Target, a DUF1493 domain-containing protein from Pseudomonas: MHLAPGFPDDANMRQLMQLLHEEIGLPERKALHLKTAINLDLDCDGADARHLLLALEEQFELDLADFDSYRYFQPEGFDPHLKRRAKGRGDKLPLTIGMLYQAIKLRRWDTRALESL

Starting design, a 79-residue minibinder: MSEEELRRAYRGFRERFGPDAPFKTFEEFARARRKILEKLAESRRELRRAEAAGDRAAAEEAFREIEKLERRLRELEGQ

In silico complex, binder last:
């Protein structure tokens, strides 16, 4: 695993990367960027996301009132083999490592601000 | 798994992931492994509950989660 140049090297980023590996796993043979999307590039699904967001809220005291999981993930119980063929993954926005890091720094999720990164 | 075996797995993890590896200590690595094991135990209980209730959709979901978590555990341990 390799972090692209410009990745922050502070306590918040280190803790975020540990949490991502614990909750969704990180690839051995892939370069990671702040624009890497956990939902599109790293195989994070809605169940993984629920666990990740609970941990983010607990560990960083993150205000998730503005977070809308439907923007990034299919609902739990969604059959990806049937509905993925019908609707396609193009319906979901990228949820990036950079967005998560910035939310941690702000201590809140602000959809408009984070999606403009 | 013995502590000696787990420390060997951690050294292998560090070699495979390199200097950017997210776990900088054995204790962080061991915590991550324990969390996967806890999630596995929870998903296995859910599978048993769903099967007893005849809830096929819940059973399939639990089974897929177990397979995913077992794959993550093997990758963490270098298998």
């Amino acid at each position: 695993m390799h972090l692209a140049p410009g990745f922050p090297d502070d306590a918040n980023m280190r803790q975020l990367m540990q949490l991502l590996h614990e909750e969704i796993g990180l690839p051995e043979r892939k370069a990671l960027h702040l624009k890497t999307a956990i939902n599109l590039d790293l195989d994070c699904d809605g169940a993984d996301a629920r666990h990740l967001l609970l941990a983010l809220e607990e560990q960083f005291e993150l205000d998730l009132a503005d977070f809308d999981s439907y923007r990034y993930f299919q609902p739990e119980g969604f059959d990806p083999h049937l509905k993925r063929r019908a609707k396609g993954r193009g319906d979901k926005l990228p949820l990036t490592i950079g967005m998560l890091y910035q939310a941690i720094k702000l201590r809140r999720w602000d959809t408009r601000a984070l999606e403009s990164l | 798994m013995s502590e000696e075996e787990l420390r060997r797995a951690y050294r292998g993890f560090r070699e495979r992931f390199g200097p950017d590896a997210p776990f900088k200590t054995f204790e962080e690595f061991a915590r991550a492994r324990r969390k996967i094991l806890e999630k596995l135990a929870e998903s296995r209980r859910e599978l048993r509950r769903a099967e007893a209730a005849g809830d096929r959709a819940a059973a399939e979901e639990a089974f897929r989660e177990i397979e995913k978590l077992e794959r993550r555990l093997r990758e963490l341990e270098g298998q």

The site was largely acidic. The binder's first helix and the following loop lay against the target's N-terminus (M1 to L3) and its Q18, H21, P27 and E28. The second helix faced target E22 and E23, and the third reached target I24, D45 and D48.

All structures and outcomes here were computed from models of the interface, not measured. Each mutant was compared with the parent sequence, meaning the best design up to that point.

## Mutant 1: F17Y

If I had to sum up the prediction for F17Y in a word, it'd be better. In the first helix, binder F17 rested against target M1, P27 and E28 and shared a backbone hydrogen bond with M1. Tyrosine kept all that, reached target H21 and L26, and hydrogen-bonded to the L26 backbone. The added hydroxyl likely anchored a ring that already fitted. F17Y was carried forward.

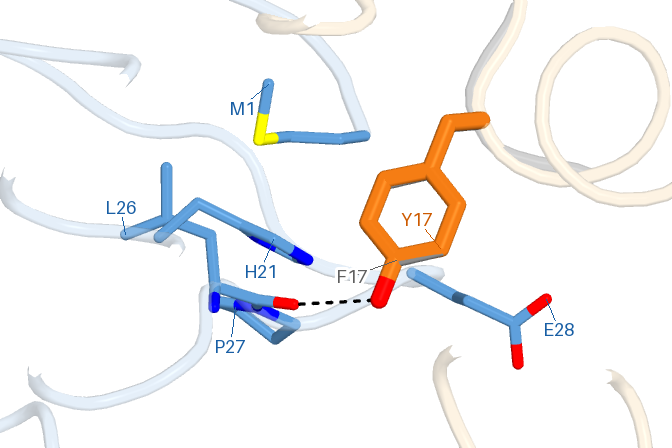
F17Y, with the old side chain in gray, the new one in orange, and target M1, H21, L26, P27 and E28 in blue. In every panel, a dashed line is a polar contact in that particular model; the text goes by what most predictions agree on, which may be fewer bonds.

## Mutant 2: A32K

A32K probably impaired binding severely, going by the model. Binder A32, in the second helix, sat against target E22, and with lysine there the binder could not be placed reliably. A positive charge beside glutamate looked attractive on paper, but there may have been room only for a small residue.

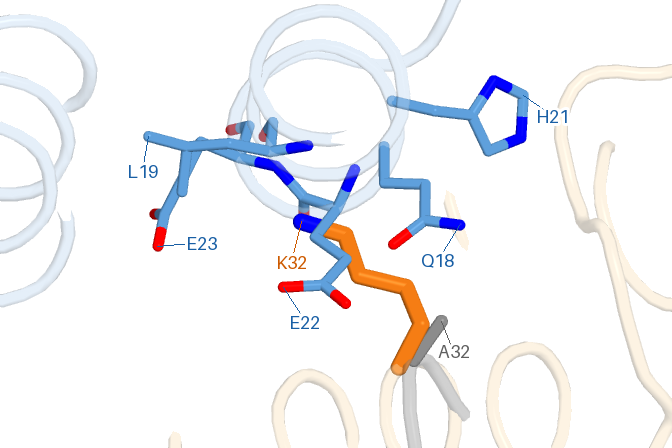
A32K laid onto the parent's pose, with target Q18, L19, H21, E22 and E23.

## Mutant 3: P22N

Once P22N was in place, the binder was predicted to hold the target far more loosely. The loop proline had touched target Q18 and H21, with its backbone hydrogen-bonded to Q18. Asparagine gave no trustworthy complex, perhaps because the loop needed proline's rigidity to keep its shape.

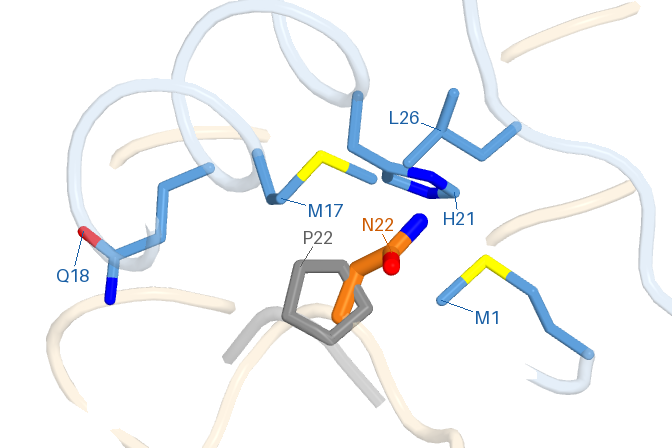
P22N laid onto the parent's pose, with target M1, M17, Q18, H21 and L26.

## Mutant 4: R72N

The computed affinity of R72N, set against the parent sequence, came out behind. From the third helix, binder R72 had leaned on target I24, hydrogen-bonded to the backbone of target E23 and I24, and formed a salt bridge with D48. Asparagine only grazed the surface, presumably too short and lacking the charge to do that job. New contacts elsewhere, including a salt bridge from binder E61 to target R50, did not compensate.

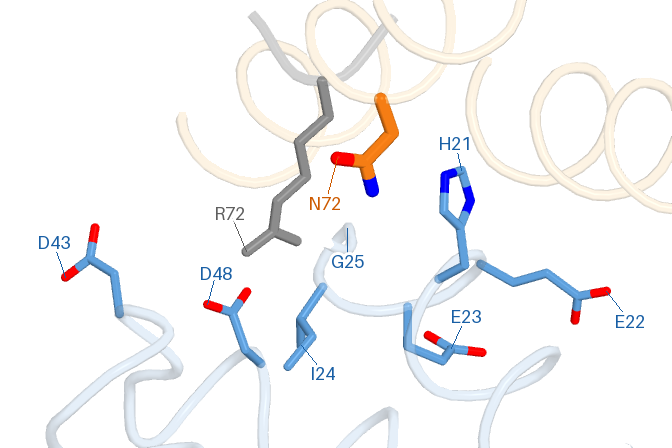
R72N beside target H21 through G25, D43 and D48.

## Mutant 5: Y17I

For Y17I, the predicted call was far worse. Tyrosine had spread across target M1, H21, L26, P27 and E28, whereas isoleucine left the binding mode uncertain. Hydrophobicity alone apparently could not replace the flat ring and its hydroxyl.

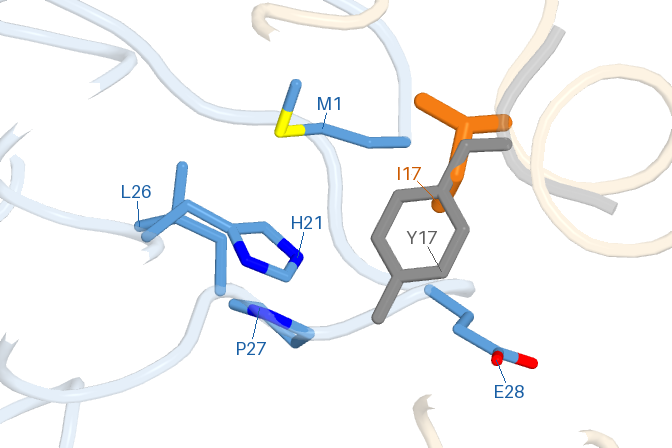
Y17I among target M1, H21, L26, P27 and E28.

## Mutant 6: Y17L

Following Y17L, the binder was expected to bind much less tightly. Leucine had no hydroxyl to offer the target L26 backbone, and again no dependable arrangement emerged. Since leucine suits helices well, the trouble more likely lay in lost ring contacts than in helix stability.

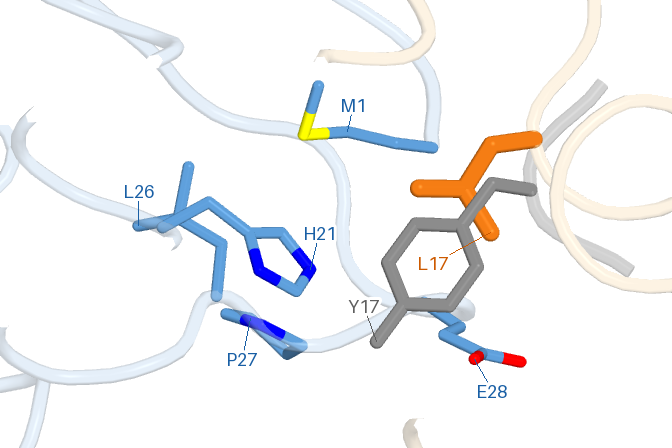
Y17L with target M1, H21, L26, P27 and E28.

## Mutant 7: A21K

Summed up briefly, the prediction for A21K was much worse. Binder A21, in the loop, had only brushed target M1, yet the mutant could not be positioned with confidence. That faint contact did not explain so large an effect.

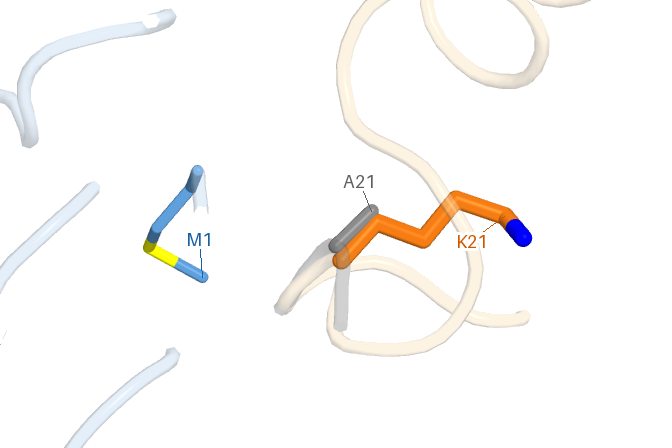
A21K near target M1.

## Mutant 8: F13Q

F13Q probably did heavy damage to binding, as modelled. Binder F13, in the first helix, had rested on target H21, and glutamine produced no convincing complex. A flexible polar side chain may have been a poor partner for the histidine ring, or may have loosened the binder's own packing.

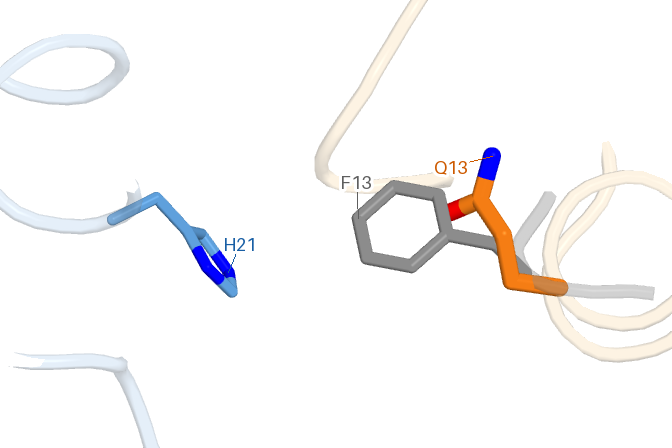
F13Q next to target H21.

## Mutant 9: R16P

Once R16P was introduced, predicted binding became far looser. Binder R16 had lain along target E28 and formed a salt bridge with it, while the mutant had no reliable placement. Proline removed the charge and likely distorted the first helix as well.

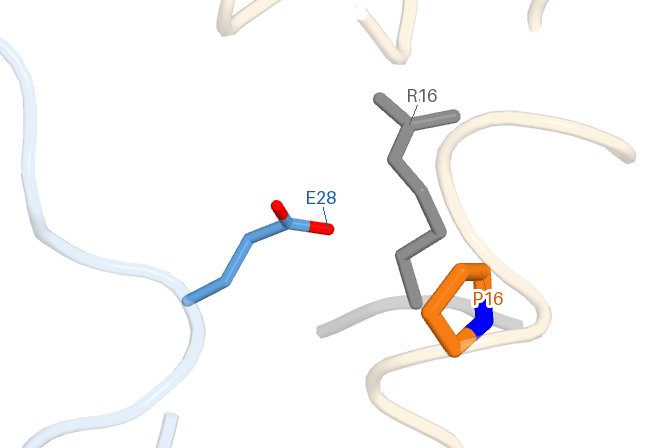
R16P laid onto the parent's pose, with target E28.

## Mutant 10: R16Q

Set against the parent sequence, the predicted affinity of R16Q came out far behind. This complex was also uncertain, even though glutamine is comfortable in a helix. That pointed to the lost salt bridge with target E28 as a problem shared with the proline mutant.

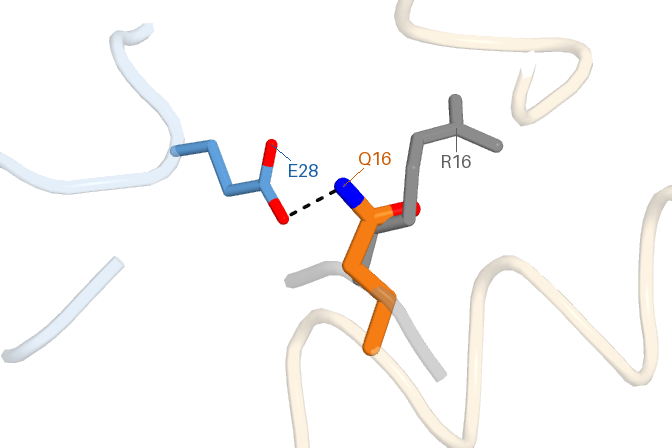
R16Q beside target E28.

## Mutant 11: Y17V

The computed call on Y17V was worse. Valine still touched target M1 and E28 and kept the backbone bond to M1, but gave up H21, L26 and P27. Hydrogen bonds from binder P22 and E28 to target Q18 also disappeared. The missing ring again seemed responsible, though the contacts did not explain why valine suffered less than isoleucine or leucine.

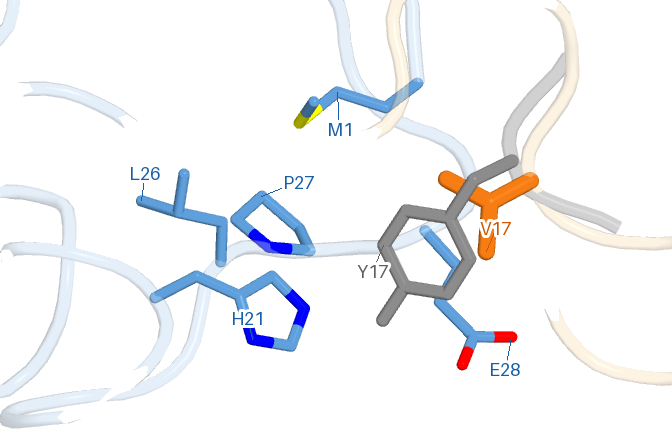
Y17V among target M1, H21, L26, P27 and E28.

## Mutant 12: E28V

Following E28V, the binder was predicted to grip the target much less tightly. The binder's own E28, in the second helix, had formed a salt bridge with target R14 and a hydrogen bond with Q18. Valine's side chain could make neither, which may be why the model settled on no clear complex.

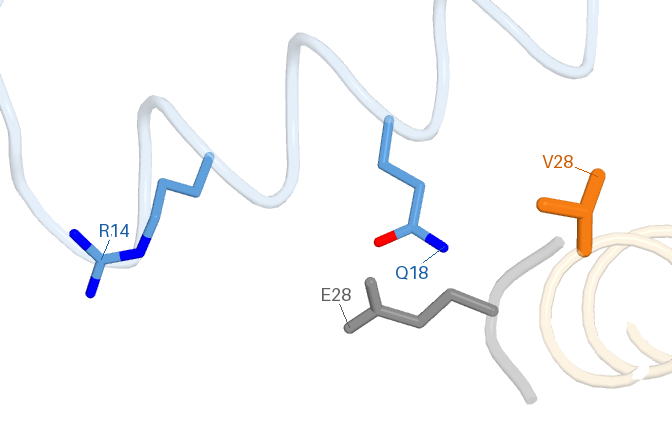
Binder mutation E28V with target R14 and Q18.

## Mutant 13: K39R

If I had to sum up K39R, it'd be far better, as predicted. In the second helix, binder K39 had formed a salt bridge with target E23. Arginine instead hydrogen-bonded to the E23 backbone, paired with target D48 and lay against H51. Its longer reach and broad guanidinium group likely let it span both parts of the site with no change in charge.

Other contacts shifted too: binder R72 gained a bond to the target D43 backbone, while binder Y17 stopped packing against target M1. K39R joined F17Y in the parent sequence.

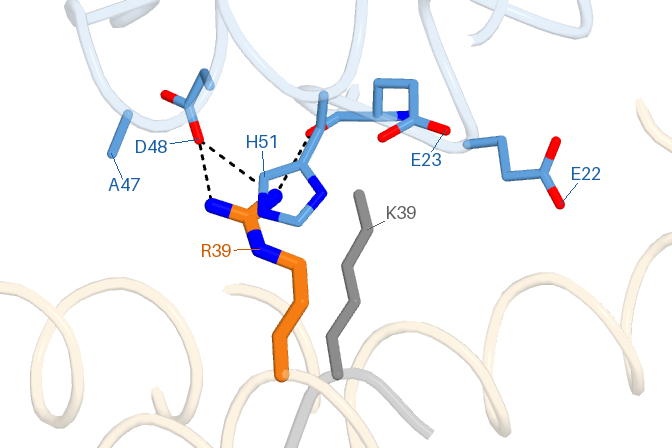
K39R with target E22, E23, A47, D48 and H51.

## Mutant 14: K24I

K24I probably improved binding, according to the prediction. Binder K24, in the loop, had made no consistent contact, whereas isoleucine settled against target H21, plausibly giving that ring a compact nonpolar partner. Nearby, binder Y17 traded target H21 for M1, binder F23 gained target M1 and R14, and binder P22 lost target M17 and Q18. Some of the benefit may have come from this repacking. K24I was kept.

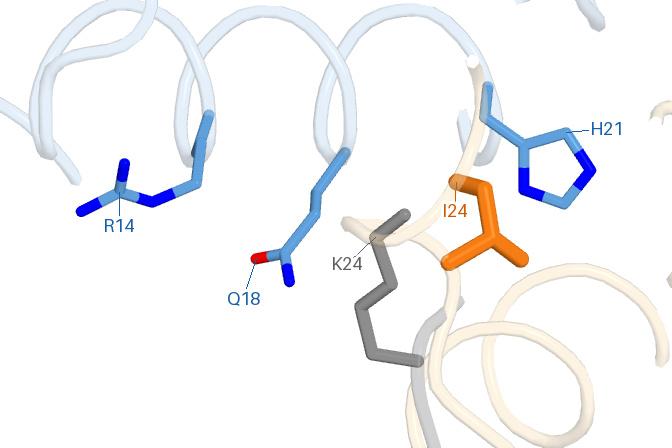
K24I with target R14, Q18 and H21.

## Mutant 15: E61A

Once E61A was made, the binder was expected to hold the target about as before. Binder E61, in the third helix, had hydrogen-bonded to the target G77 backbone. Alanine made no lasting contact, while binder R72 picked up a bond to the target E23 backbone. The G77 bond was apparently either minor or offset, and the parent sequence kept E61.

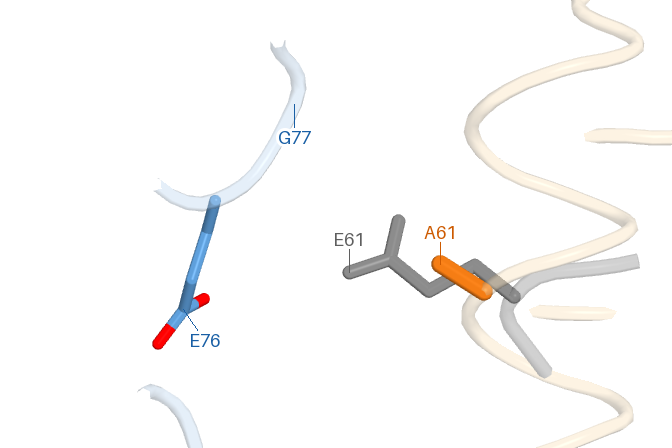
E61A near target E76 and G77.

## Mutant 16: R16H

The modelled affinity of R16H came out far behind that of the parent sequence. Histidine still touched target E28 and hydrogen-bonded to it, but the salt bridge was gone, and binder E28 also lost its hold on target H21. Histidine is mostly uncharged at neutral pH, so this result, like those for proline and glutamine, suggested a need for a long, positive side chain.

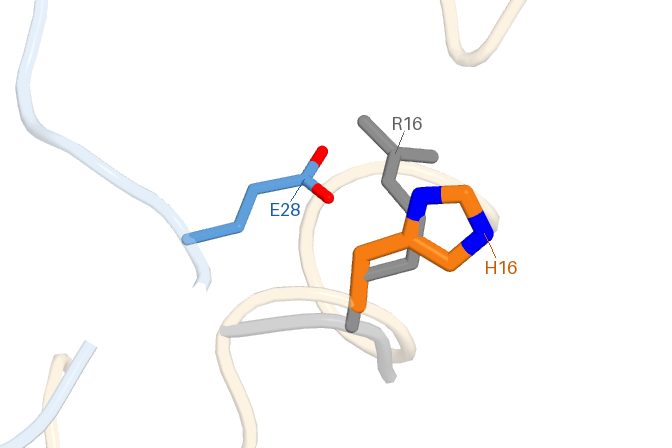
R16H beside target E28.

## Mutant 17: D20L

For D20L, the predicted call was much worse. In the loop, binder D20 had nestled against target H2 and L3 and hydrogen-bonded to the L3 backbone. Leucine kept no stable contact, and binder F23 gained target L3 but lost M1, Q18 and L26. Aspartate had likely pinned the target's N-terminal segment through a polar bond that leucine could not supply.

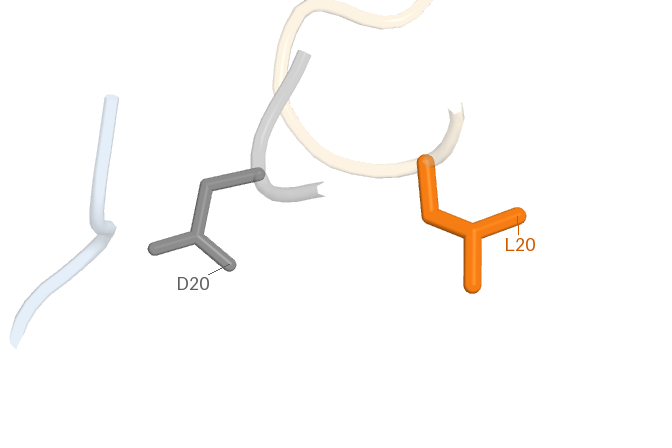
D20L, with the parent binder laid onto the mutant's pose.

## The resulting design

The best design was F17Y/K24I/K39R, which ranked far above the start and had a confidently predicted interface.

Its sequence: MSEEELRRAYRGFRERYGPDAPFITFEEFARARRKILERLAESRRELRRAEAAGDRAAAEEAFREIEKLERRLRELEGQ

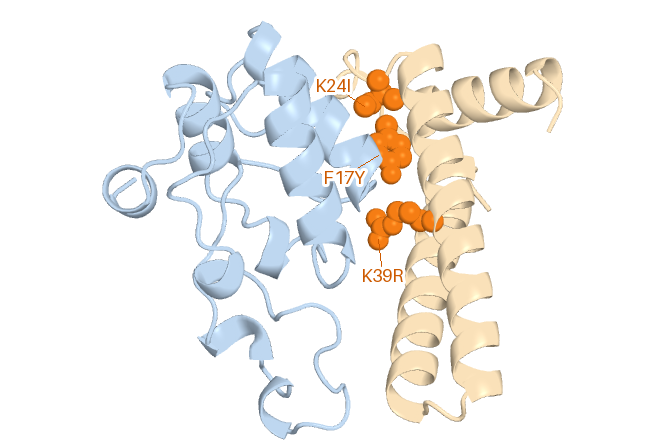
The whole final complex, with the target in pale blue, the binder in pale orange and the side chains that differ from the start as orange spheres.

Around target M1, H21 and L26, the predictions favored aromatic and nonpolar packing from binder F13, Y17, F23 and I24. Tyrosine was the best residue tried at 17, likely because it combined a ring with a hydrogen bond to the target backbone. The binder loop also did best with aspartate at 20, alanine at 21 and proline at 22.

Against the target's acids, they favored long, positive side chains: binder R16 for target E28, and binder R39 and R72 for target D48 and nearby backbone. Binder R31, K35, K68 and R71 formed salt bridges too, but were never varied.

The predictions argued against aliphatic residues at binder position 17, glutamine at 13, shorter neutral replacements for R16 or R72, and hydrophobic swaps at binder D20 or E28. Nor did they reward positive charge everywhere: lysine in place of binder A21 or A32 fared very poorly, so those positions seemed best left small.